Design review of an antibody Fv against bacteriophage Gp15

The target is a bacteriophage Gp15 protein from Peptostreptococcus. Its site is a mostly helical surface where aromatic side chains lie among charged ones.

Target sequence: MDNQKRENLKKTYIRMLQQERFVQASVDISDEYGLYDDLGKDIDDTCGQIEIDDVDSIVDKYEGDVRWLEKNLAIIENRFAYSVKKIIDADESQMMHLKDAFYKMGTEVAPEYEGKPVIEIYWVIRNLLLDGGKSEEFNKIVDDRYDEVVWTRTRPTTMKYWTYWDLDFHKYYTELRRAFIKGILEKTDIEFVVIEENVISLARR

Starting Fv: VH: QVQLVQSGAEVKKPGASVKVSCKASGYDFTAPFTHWVRQAPGQGLEWMGYIFYNTRDTKYNEKFRGKATMTSDTSASTAYMELSSLRSDDTAVYYCARIDLEYFALAYWGQGTTVTVSS VL: DIVMTQSPSTLSASVGDRVTITCKASQDIYGLLAWYQQKPGKAPKLLISDSFVLASGVPSRFSGSGSGTEFTLTISSLQPDDFATYFCQQYYNGSVTFGQGTKLEIK

This is the structural model for those sequences.
Amino acid sequence: MDNQKRENLKKTYIRMLQQERFVQASVDISDEYGLYDDLGKDIDDTCGQIEIDDVDSIVDKYEGDVRWLEKNLAIIENRFAYSVKKIIDADESQMMHLKDAFYKMGTEVAPEYEGKPVIEIYWVIRNLLLDGGKSEEFNKIVDDRYDEVVWTRTRPTTMKYWTYWDLDFHKYYTELRRAFIKGILEKTDIEFVVIEENVISLARR
Amino acid sequence: QVQLVQSGAEVKKPGASVKVSCKASGYDFTAPFTHWVRQAPGQGLEWMGYIFYNTRDTKYNEKFRGKATMTSDTSASTAYMELSSLRSDDTAVYYCARIDLEYFALAYWGQGTTVTVSS
Amino acid sequence: DIVMTQSPSTLSASVGDRVTITCKASQDIYGLLAWYQQKPGKAPKLLISDSFVLASGVPSRFSGSGSGTEFTLTISSLQPDDFATYFCQQYYNGSVTFGQGTKLEIK
Repeated sequence: MDNQKRENLKKTYIRMLQQERFVQASVDISDEYGLYDDLGKDIDDTCGQIEIDDVDSIVDKYEGDVRWLEKNLAIIENRFAYSVKKIIDADESQMMHLKDAFYKMGTEVAPEYEGKPVIEIYWVIRNLLLDGGKSEEFNKIVDDRYDEVVWTRTRPTTMKYWTYWDLDFHKYYTELRRAFIKGILEKTDIEFVVIEENVISLARR
Repeated sequence: QVQLVQSGAEVKKPGASVKVSCKASGYDFTAPFTHWVRQAPGQGLEWMGYIFYNTRDTKYNEKFRGKATMTSDTSASTAYMELSSLRSDDTAVYYCARIDLEYFALAYWGQGTTVTVSS
Repeated sequence: DIVMTQSPSTLSASVGDRVTITCKASQDIYGLLAWYQQKPGKAPKLLISDSFVLASGVPSRFSGSGSGTEFTLTISSLQPDDFATYFCQQYYNGSVTFGQGTKLEIK
């Protein structure tokens, strides 16, 4: 039980670190295209910061601290939504550069993959994408075959942060997440398919 | 955890202005929206807008744009809402409220400030 | 603006009754709906967020459900302390609107 709680916190923190890389993509675009003087500081001042440290140190320090986890989940969710809002407010055409950056990040984290069950790359994706503090409970596998994995999202965990900042969740969040996943899948024979709003598959072509 | 304490009741004449304060204490929280909600006598709740604590960015219900001005003082952990050109139909209880990231709705409410506008 | 319509406006019930209050949104709000209880002379109190998540310290006799445009608040066994006005509230798309309220009167 306690070992499971440590592992859950470790996985969640790793996902938070990936989401921080998504935030950095917006900062990098702002710098490259001269959109803002210091977007990084703006995000820090507006949304707060999460503590960046060795994963084992974080887990040792905060194991069992539910309030720390909930606070930091909110920080990183707001940092991501706000960072994209700032880019879109400055120049909506920058969305293409954001999508390209997310795709590239996906290619950089992609594992060596050849002739393996689709479930293995499903876990690569699952372990990198934040879906609240209980990502495994909010994504339920409904079909696990060698050539296809189908799962459902059981609860929305992120949409409210985007709508609160007046961003269209599907136009921005969903498209950026798709770009990252497509990057992970670039050198595979696997396709990411949205069957319906909360039913998703990875299927070998 | 978060406590919101508002300034006291105000009695004003038509044409005057009033500034209501809302001081927050407790958690150092990272989703710092202070919302303002009004409730006229015997009526329901009506959202007026919010101010974002760190940037002082605001969003107003269009009904109150130009009527209400929301500001904040981050060093004092205090939000303010000023009503200008008061009329008798501005008589109401004015609440400040903040979200809780655990609940993501208006989890914390001030006690309310009664503003009475009469000649 | 997203219009929130509550029904009924007034509901009379006895202690121990199961009661439901309905809230309808003018568009899909993706479950981004809260329920509040307000007693005379007091500030509102959060009961439920995200249409079904019970707030801390709220008795388990309160529950929420619904999807799309229709949502319900249920009290499974009404207690004397439950006399109040209940409001729904949407927080989709950055604007907030409240339902007009439902006054629950205990017989």

Numbering is sequential along each chain; binder residues are marked VH or VL, and unmarked residues belong to the target. All structures and binding outcomes here are computed, and none has been measured.

Initially, VH Phe33, VH Phe52, VH Ile99 and VH Phe104 together cover target Tyr164 and Trp165 and reach Thr46, Lys160 and Tyr161. VL meets Arg155, Met159, Lys160 and Thr163, with a salt bridge from VL Asp50 to Lys160.

The first mutant is VH Phe104Trp/VL Phe52Thr. VH Phe104, in CDR-H3, lies against Lys160, Tyr161 and Tyr164, while VL Phe52, in CDR-L2, rests on Arg155. Predicted affinity is lower than for the starting design, which remains the running best. No reliable bound arrangement emerges. The larger indole may crowd its site, but the removal of the VL ring could also be responsible.

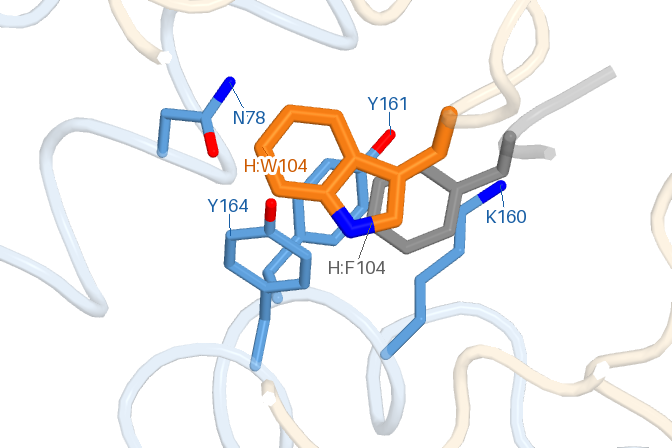
VH Phe104Trp beside Asn78, Lys160, Tyr161 and Tyr164, with the old side chain gray, the new one orange and target residues blue. In every panel, a dashed line is a polar contact in that particular model; the discussion ignores those that don't recur across predictions.

VL Tyr91Ser replaces a CDR-L3 ring that only grazes Thr163. Versus the running best, this mutant is predicted to be the much stronger binder, and it is carried forward. The serine makes no consistent target contact, but nearby VL Gly94 gains a backbone-to-backbone hydrogen bond with Tyr164. VH Glu102 also reaches Ala74, while VL Phe52 leaves Arg155. The benefit is probably indirect: shedding a bulky, little-used ring may let the loop settle against the target.

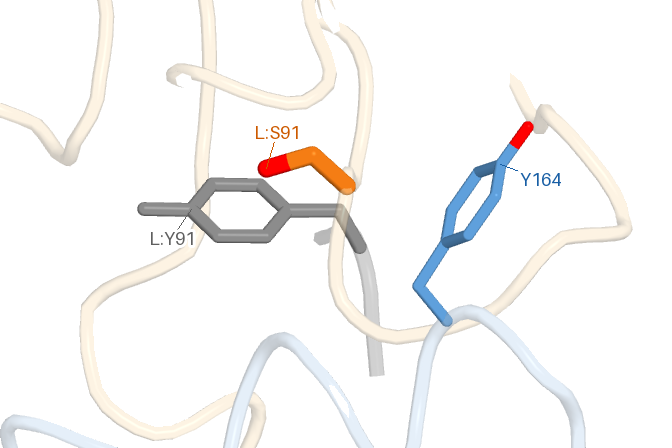
VL Tyr91Ser with target Tyr164.

VH Leu101Ile alters a CDR-H3 residue that contacts Asn78 and Tyr164 and hydrogen-bonds to Asn78 through its backbone. In modelled binding, the substitution makes the Fv far inferior to the running best, so leucine stays. The mutant cannot be placed on the target with confidence. Isoleucine is similarly hydrophobic but branches closer to the backbone, which may disturb the loop shape these contacts need.

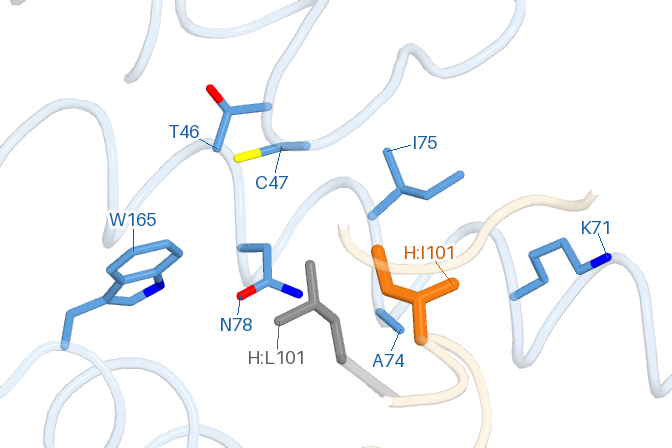
VH Leu101Ile among target residues including Lys71, Ala74, Asn78 and Trp165.

VH Ala31Leu enlarges a CDR-H1 side chain that just brushes Thr46. Predicted affinity falls below that of the running best, and the mutant is set aside. The Fv shifts on the target, the leucine only skims Asn78, and VH Glu102 loses its Ala74 contact and its backbone hydrogen bond to Lys160. In this background, the added bulk seems to move the binder without earning useful packing.

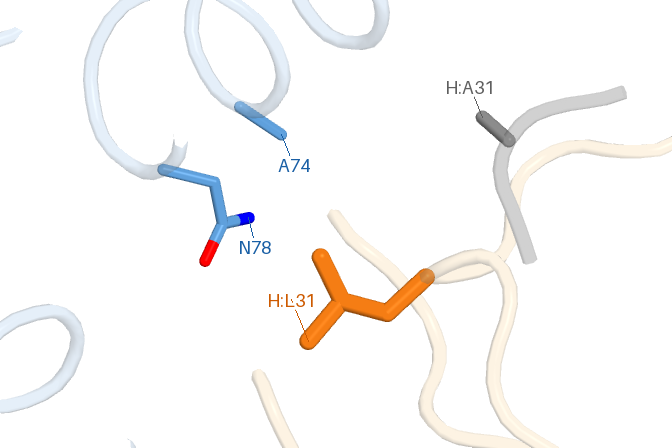
VH Ala31Leu near target Ala74 and Asn78, with the old binder superimposed on the new pose.

VH Glu102Tyr/VL Phe52Trp places large aromatics in CDR-H3 and CDR-L2. Besides its contacts with Ala74 and Lys160, VH Glu102 forms a salt bridge with Arg67 and sits near the like-charged Glu70; VL Phe52 now has no stable partner. The mutant is predicted to bind much more weakly than the running best and is dropped. Its placement is uncertain. Losing the Arg67 pairing may cost more than relieving the Glu70 repulsion gains, although the tryptophan's effect cannot be separated.

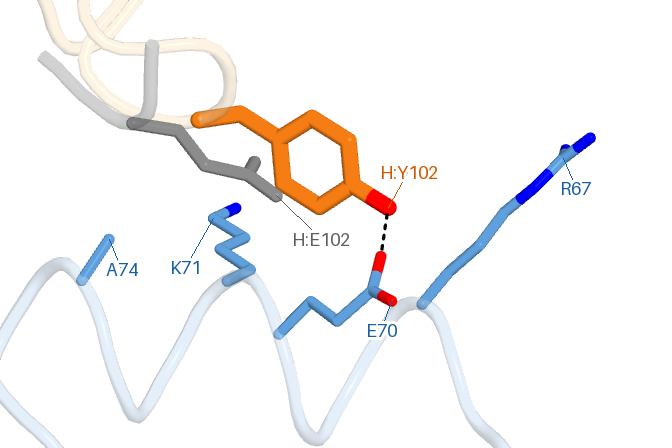
VH Glu102Tyr with target Arg67, Glu70, Lys71 and Ala74.

VL Gly31Tyr adds a ring at a CDR-L1 position with no regular target contact. The substitution is expected to leave binding inferior to the running best, and glycine is retained. The tyrosine lies against Pro156 and hydrogen-bonds to its backbone. However, VL Gly94 loses its bond to Tyr164, and VH Glu102 loses its Ala74 contact and Lys160 bond. The new peripheral contact apparently comes at the expense of fit elsewhere.

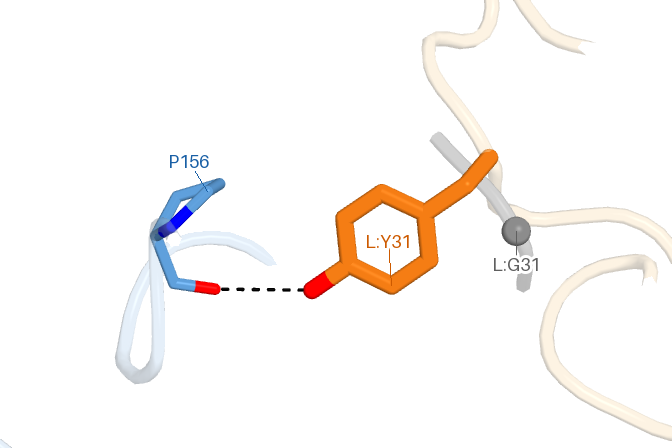
VL Gly31Tyr beside target Pro156.

VH Tyr103Pro/VH Phe104Tyr changes adjacent CDR-H3 residues. The first lightly touches Arg67 and Lys160, and the second sits against Lys160, Tyr161 and Tyr164. Computed affinity is far lower than for the running best, and neither substitution is kept. There is no dependable complex to inspect. Proline restricts the backbone and the added hydroxyl may be hard to bury, so either could disrupt the loop's fit.

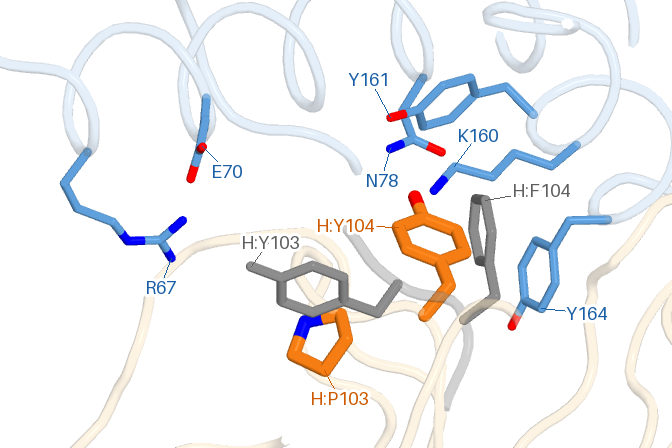
VH Tyr103Pro/VH Phe104Tyr overlaid on the earlier design's pose, near target Arg67, Lys160, Tyr161 and Tyr164.

VH Glu102Asp/VH Tyr103Leu shortens the acid that pairs with Arg67 and replaces the ring that grazes Arg67 and Lys160. Versus the running best, this is predicted to be a much weaker binder, and it is discarded. The bound geometry is again unresolved. Keeping the negative charge is not enough in this pair: glutamate's reach may matter, or VH Tyr103 may support the loop despite its slight contact.

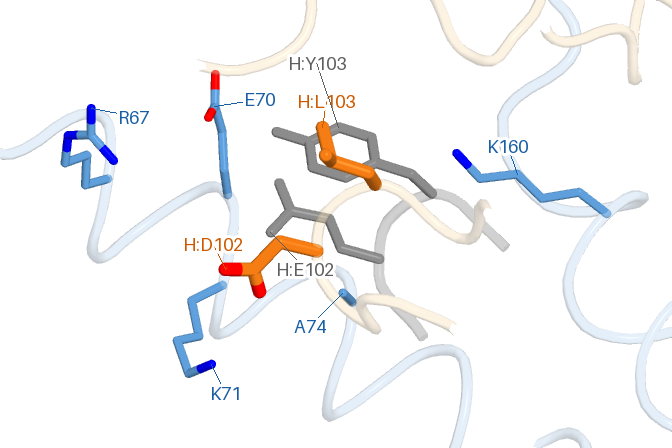
VH Glu102Asp/VH Tyr103Leu with target Arg67, Glu70, Lys71, Ala74 and Lys160.

VH Ala31Leu/VH Phe52Ile revisits the alanine near Thr46 and trims a CDR-H2 ring that contacts Thr46 and Trp165. In predicted binding, the pair is superior to the running best and replaces it. VH Leu31 now reaches Tyr164, while VH Ile52 keeps the Trp165 contact. VH Pro32 also meets Trp165, and hydrogen bonds form from VH His35 to Tyr164 and from VH Asn54 to Thr46. CDR-H3 gives up some contacts with Ala74, Asn78 and Lys160. Since the leucine alone is unfavorable, the smaller residue at VH 52 probably allows a seating that accommodates it.

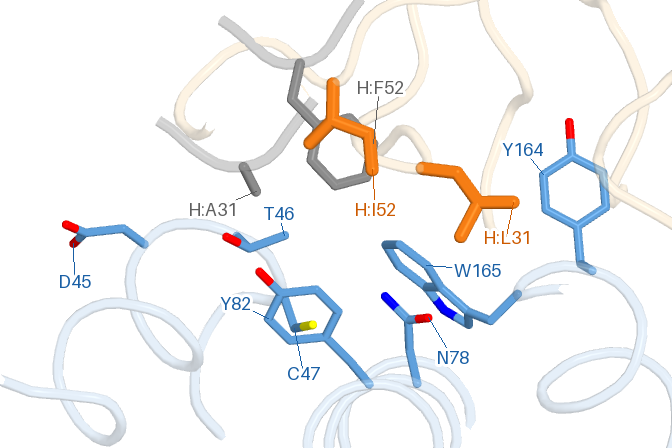
VH Ala31Leu/VH Phe52Ile among target residues including Thr46, Asn78, Tyr164 and Trp165.

VH Phe33Val/VH Thr55Asn changes a CDR-H1 ring lying on Tyr164 and Trp165, and a CDR-H2 threonine in marginal contact with Asp42, Thr46, Tyr82 and Lys86. Predicted affinity is higher, making this the running best. VH Asn55 hydrogen-bonds to Asp42 and Tyr82, whereas VH Val33 only skims the aromatic pair. VH His35 settles against Tyr164, and salt bridges join VH Asp57 to Lys86 and VL Asp50 to Lys160. Some packing by VH Pro32, VH Leu101 and VL Val96 is lost. The amide plausibly suits its polar patch and the valine may make room for the histidine, but their contributions are not separated.

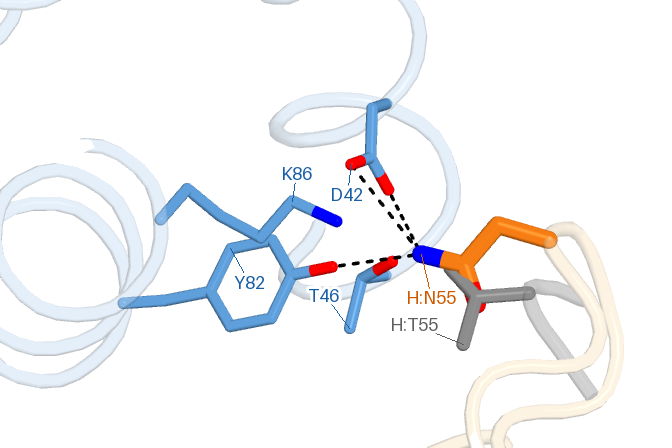
VH Thr55Asn with target Asp42, Thr46, Tyr82 and Lys86.

VH His35Val/VL Tyr30Thr alters the first CDR of each chain. VH His35 both contacts and hydrogen-bonds to Tyr164; VL Tyr30 lies on Arg155 and Met159, with a backbone hydrogen bond to Arg155. The mutant is modelled as a far weaker binder than the running best and is not kept. The valine has no lasting target contact, and the threonine retains only Met159. The smaller side chains probably cannot span these gaps, and valine cannot replace histidine's hydrogen bond.

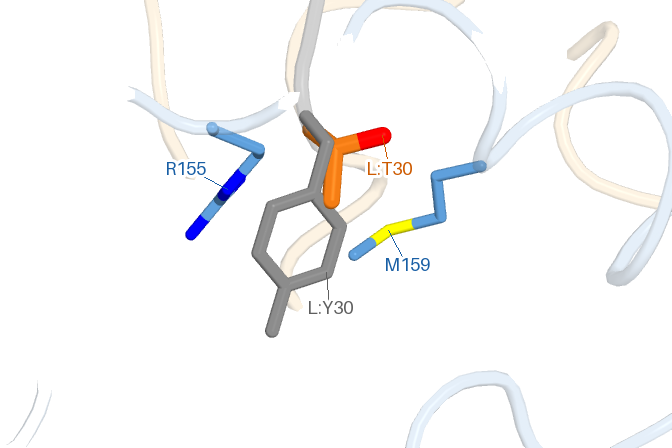
VL Tyr30Thr beside target Arg155 and Met159.

VH Asp57Gly/VL Gly94Gln replaces the CDR-H2 partner of Lys86 and the CDR-L3 glycine bonded to the Tyr164 backbone. Binding is expected to be far inferior to the running best, which stands. The glutamine hydrogen-bonds to that backbone and contacts Tyr164 and Trp165, and VH Arg56 pairs with Asp42. However, the Lys86 bridge disappears, along with the bond from VH Asn55 to Asp42 and the packing of VH Asn54 on Asp45 and VH His35 on Tyr164. Disruption of this network likely outweighs the gains, though either substitution could contribute.

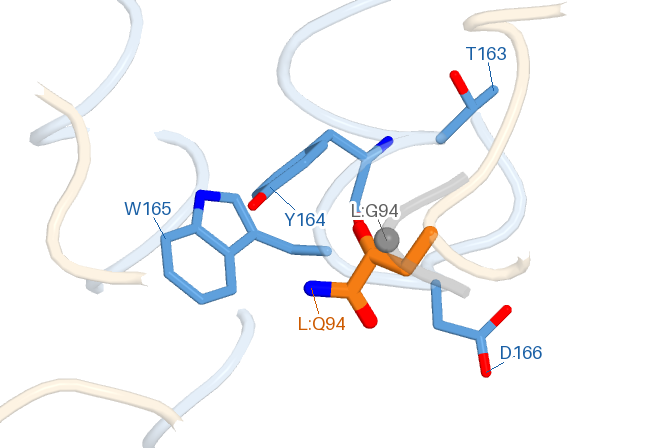
VL Gly94Gln with target Thr163, Tyr164, Trp165 and Asp166.

VH Phe29Lys/VH Val33Ile changes CDR-H1, where the phenylalanine rests on Lys71 and the valine brushes Tyr164 and Trp165. Predicted affinity is similar to that of the running best, which is retained. The isoleucine gains packing against Trp165, but the lysine finds no steady partner and VH Leu31 leaves Tyr164. These gains and losses may roughly cancel.

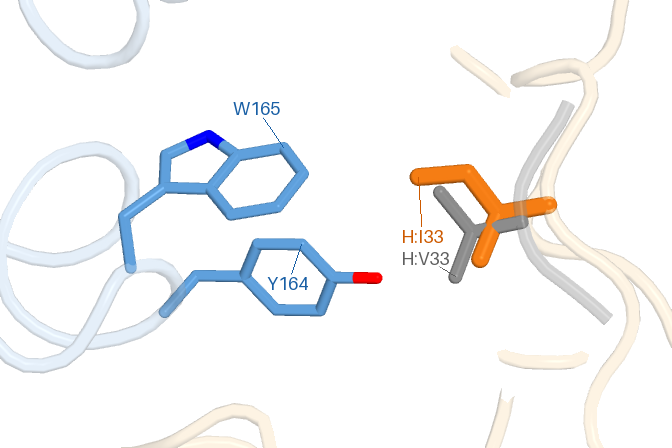
VH Val33Ile beside target Tyr164 and Trp165.

VH Tyr50Asp/VH Tyr53Ile/VH Phe104Met replaces three aromatics. In CDR-H2, VH Tyr50 grazes Tyr164 and Trp165 and VH Tyr53 has no consistent contact; VH Phe104 still lies against Lys160, Tyr161 and Tyr164. Versus the running best, the mutant is predicted to be the stronger binder and is adopted. Methionine keeps the phenylalanine's partners and adds Asn78, while neither new CDR-H2 residue steadily engages the target. VH Phe29 gains Arg67, VH Leu31 gains Asn78 and VH Ile52 gains Thr46, although VL Gly94 loses its Tyr164 bond. Flexible methionine may fit better than a rigid ring, but the other substitutions could help indirectly.

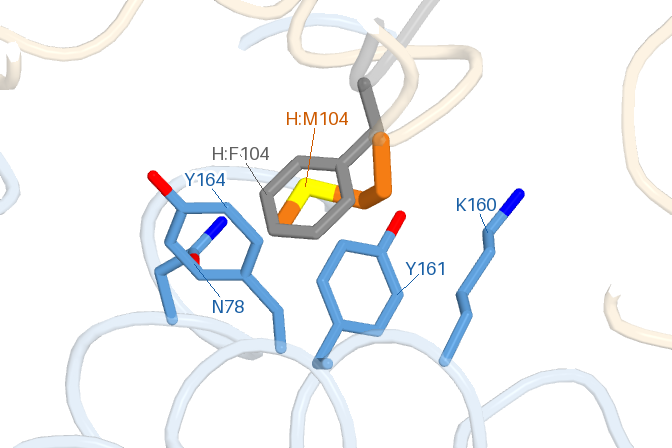
VH Phe104Met with target Asn78, Lys160, Tyr161 and Tyr164.

This last mutant is the best overall and is predicted to bind far better than the start, with a confidently modelled interface. It combines VH Ala31Leu/Phe33Val/Tyr50Asp/Phe52Ile/Tyr53Ile/Thr55Asn/Phe104Met with VL Tyr91Ser.

Final Fv: VH: QVQLVQSGAEVKKPGASVKVSCKASGYDFTLPVTHWVRQAPGQGLEWMGDIIINNRDTKYNEKFRGKATMTSDTSASTAYMELSSLRSDDTAVYYCARIDLEYMALAYWGQGTTVTVSS VL: DIVMTQSPSTLSASVGDRVTITCKASQDIYGLLAWYQQKPGKAPKLLISDSFVLASGVPSRFSGSGSGTEFTLTISSLQPDDFATYFCQQSYNGSVTFGQGTKLEIK

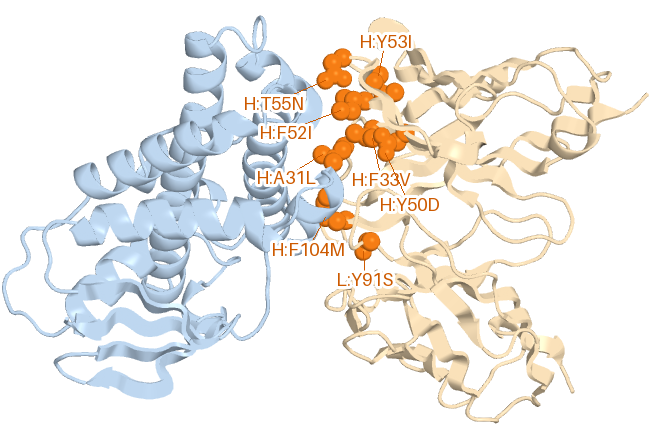
The final complex, with the target pale blue, the binder pale orange and side chains that differ from the start as orange spheres.

The predictions favor medium-sized hydrophobic side chains around target Tyr164 and Trp165, supplied by VH Leu31, VH Ile52, VH Ile99 and VH Met104, with VH His35 hydrogen-bonding to Tyr164. Around this core they favor complementary polar groups: VH Asn55 for Asp42 and Tyr82, VH Asp57 for Lys86, VH Glu102 for Arg67 and VL Asp50 for Lys160. The final model also pairs VH Asp28 with Lys71 and VH Lys59 with Asp166, though neither position is varied. VL Tyr30, VL Leu32 and VL Tyr92 cover Met159, Lys160 and Thr163.

The clearest predicted preferences, each isolated by a single substitution, are serine over tyrosine at VL 91, leucine over isoleucine at VH 101 and glycine over tyrosine at VL 31. Combined substitutions argue less directly against larger rings at VH 104, changes to VH Glu102 or VH Tyr103, and removal of established polar partners. Added bulk is favored only where the surrounding loops seem able to accommodate it, as with VH Leu31 alongside VH Ile52.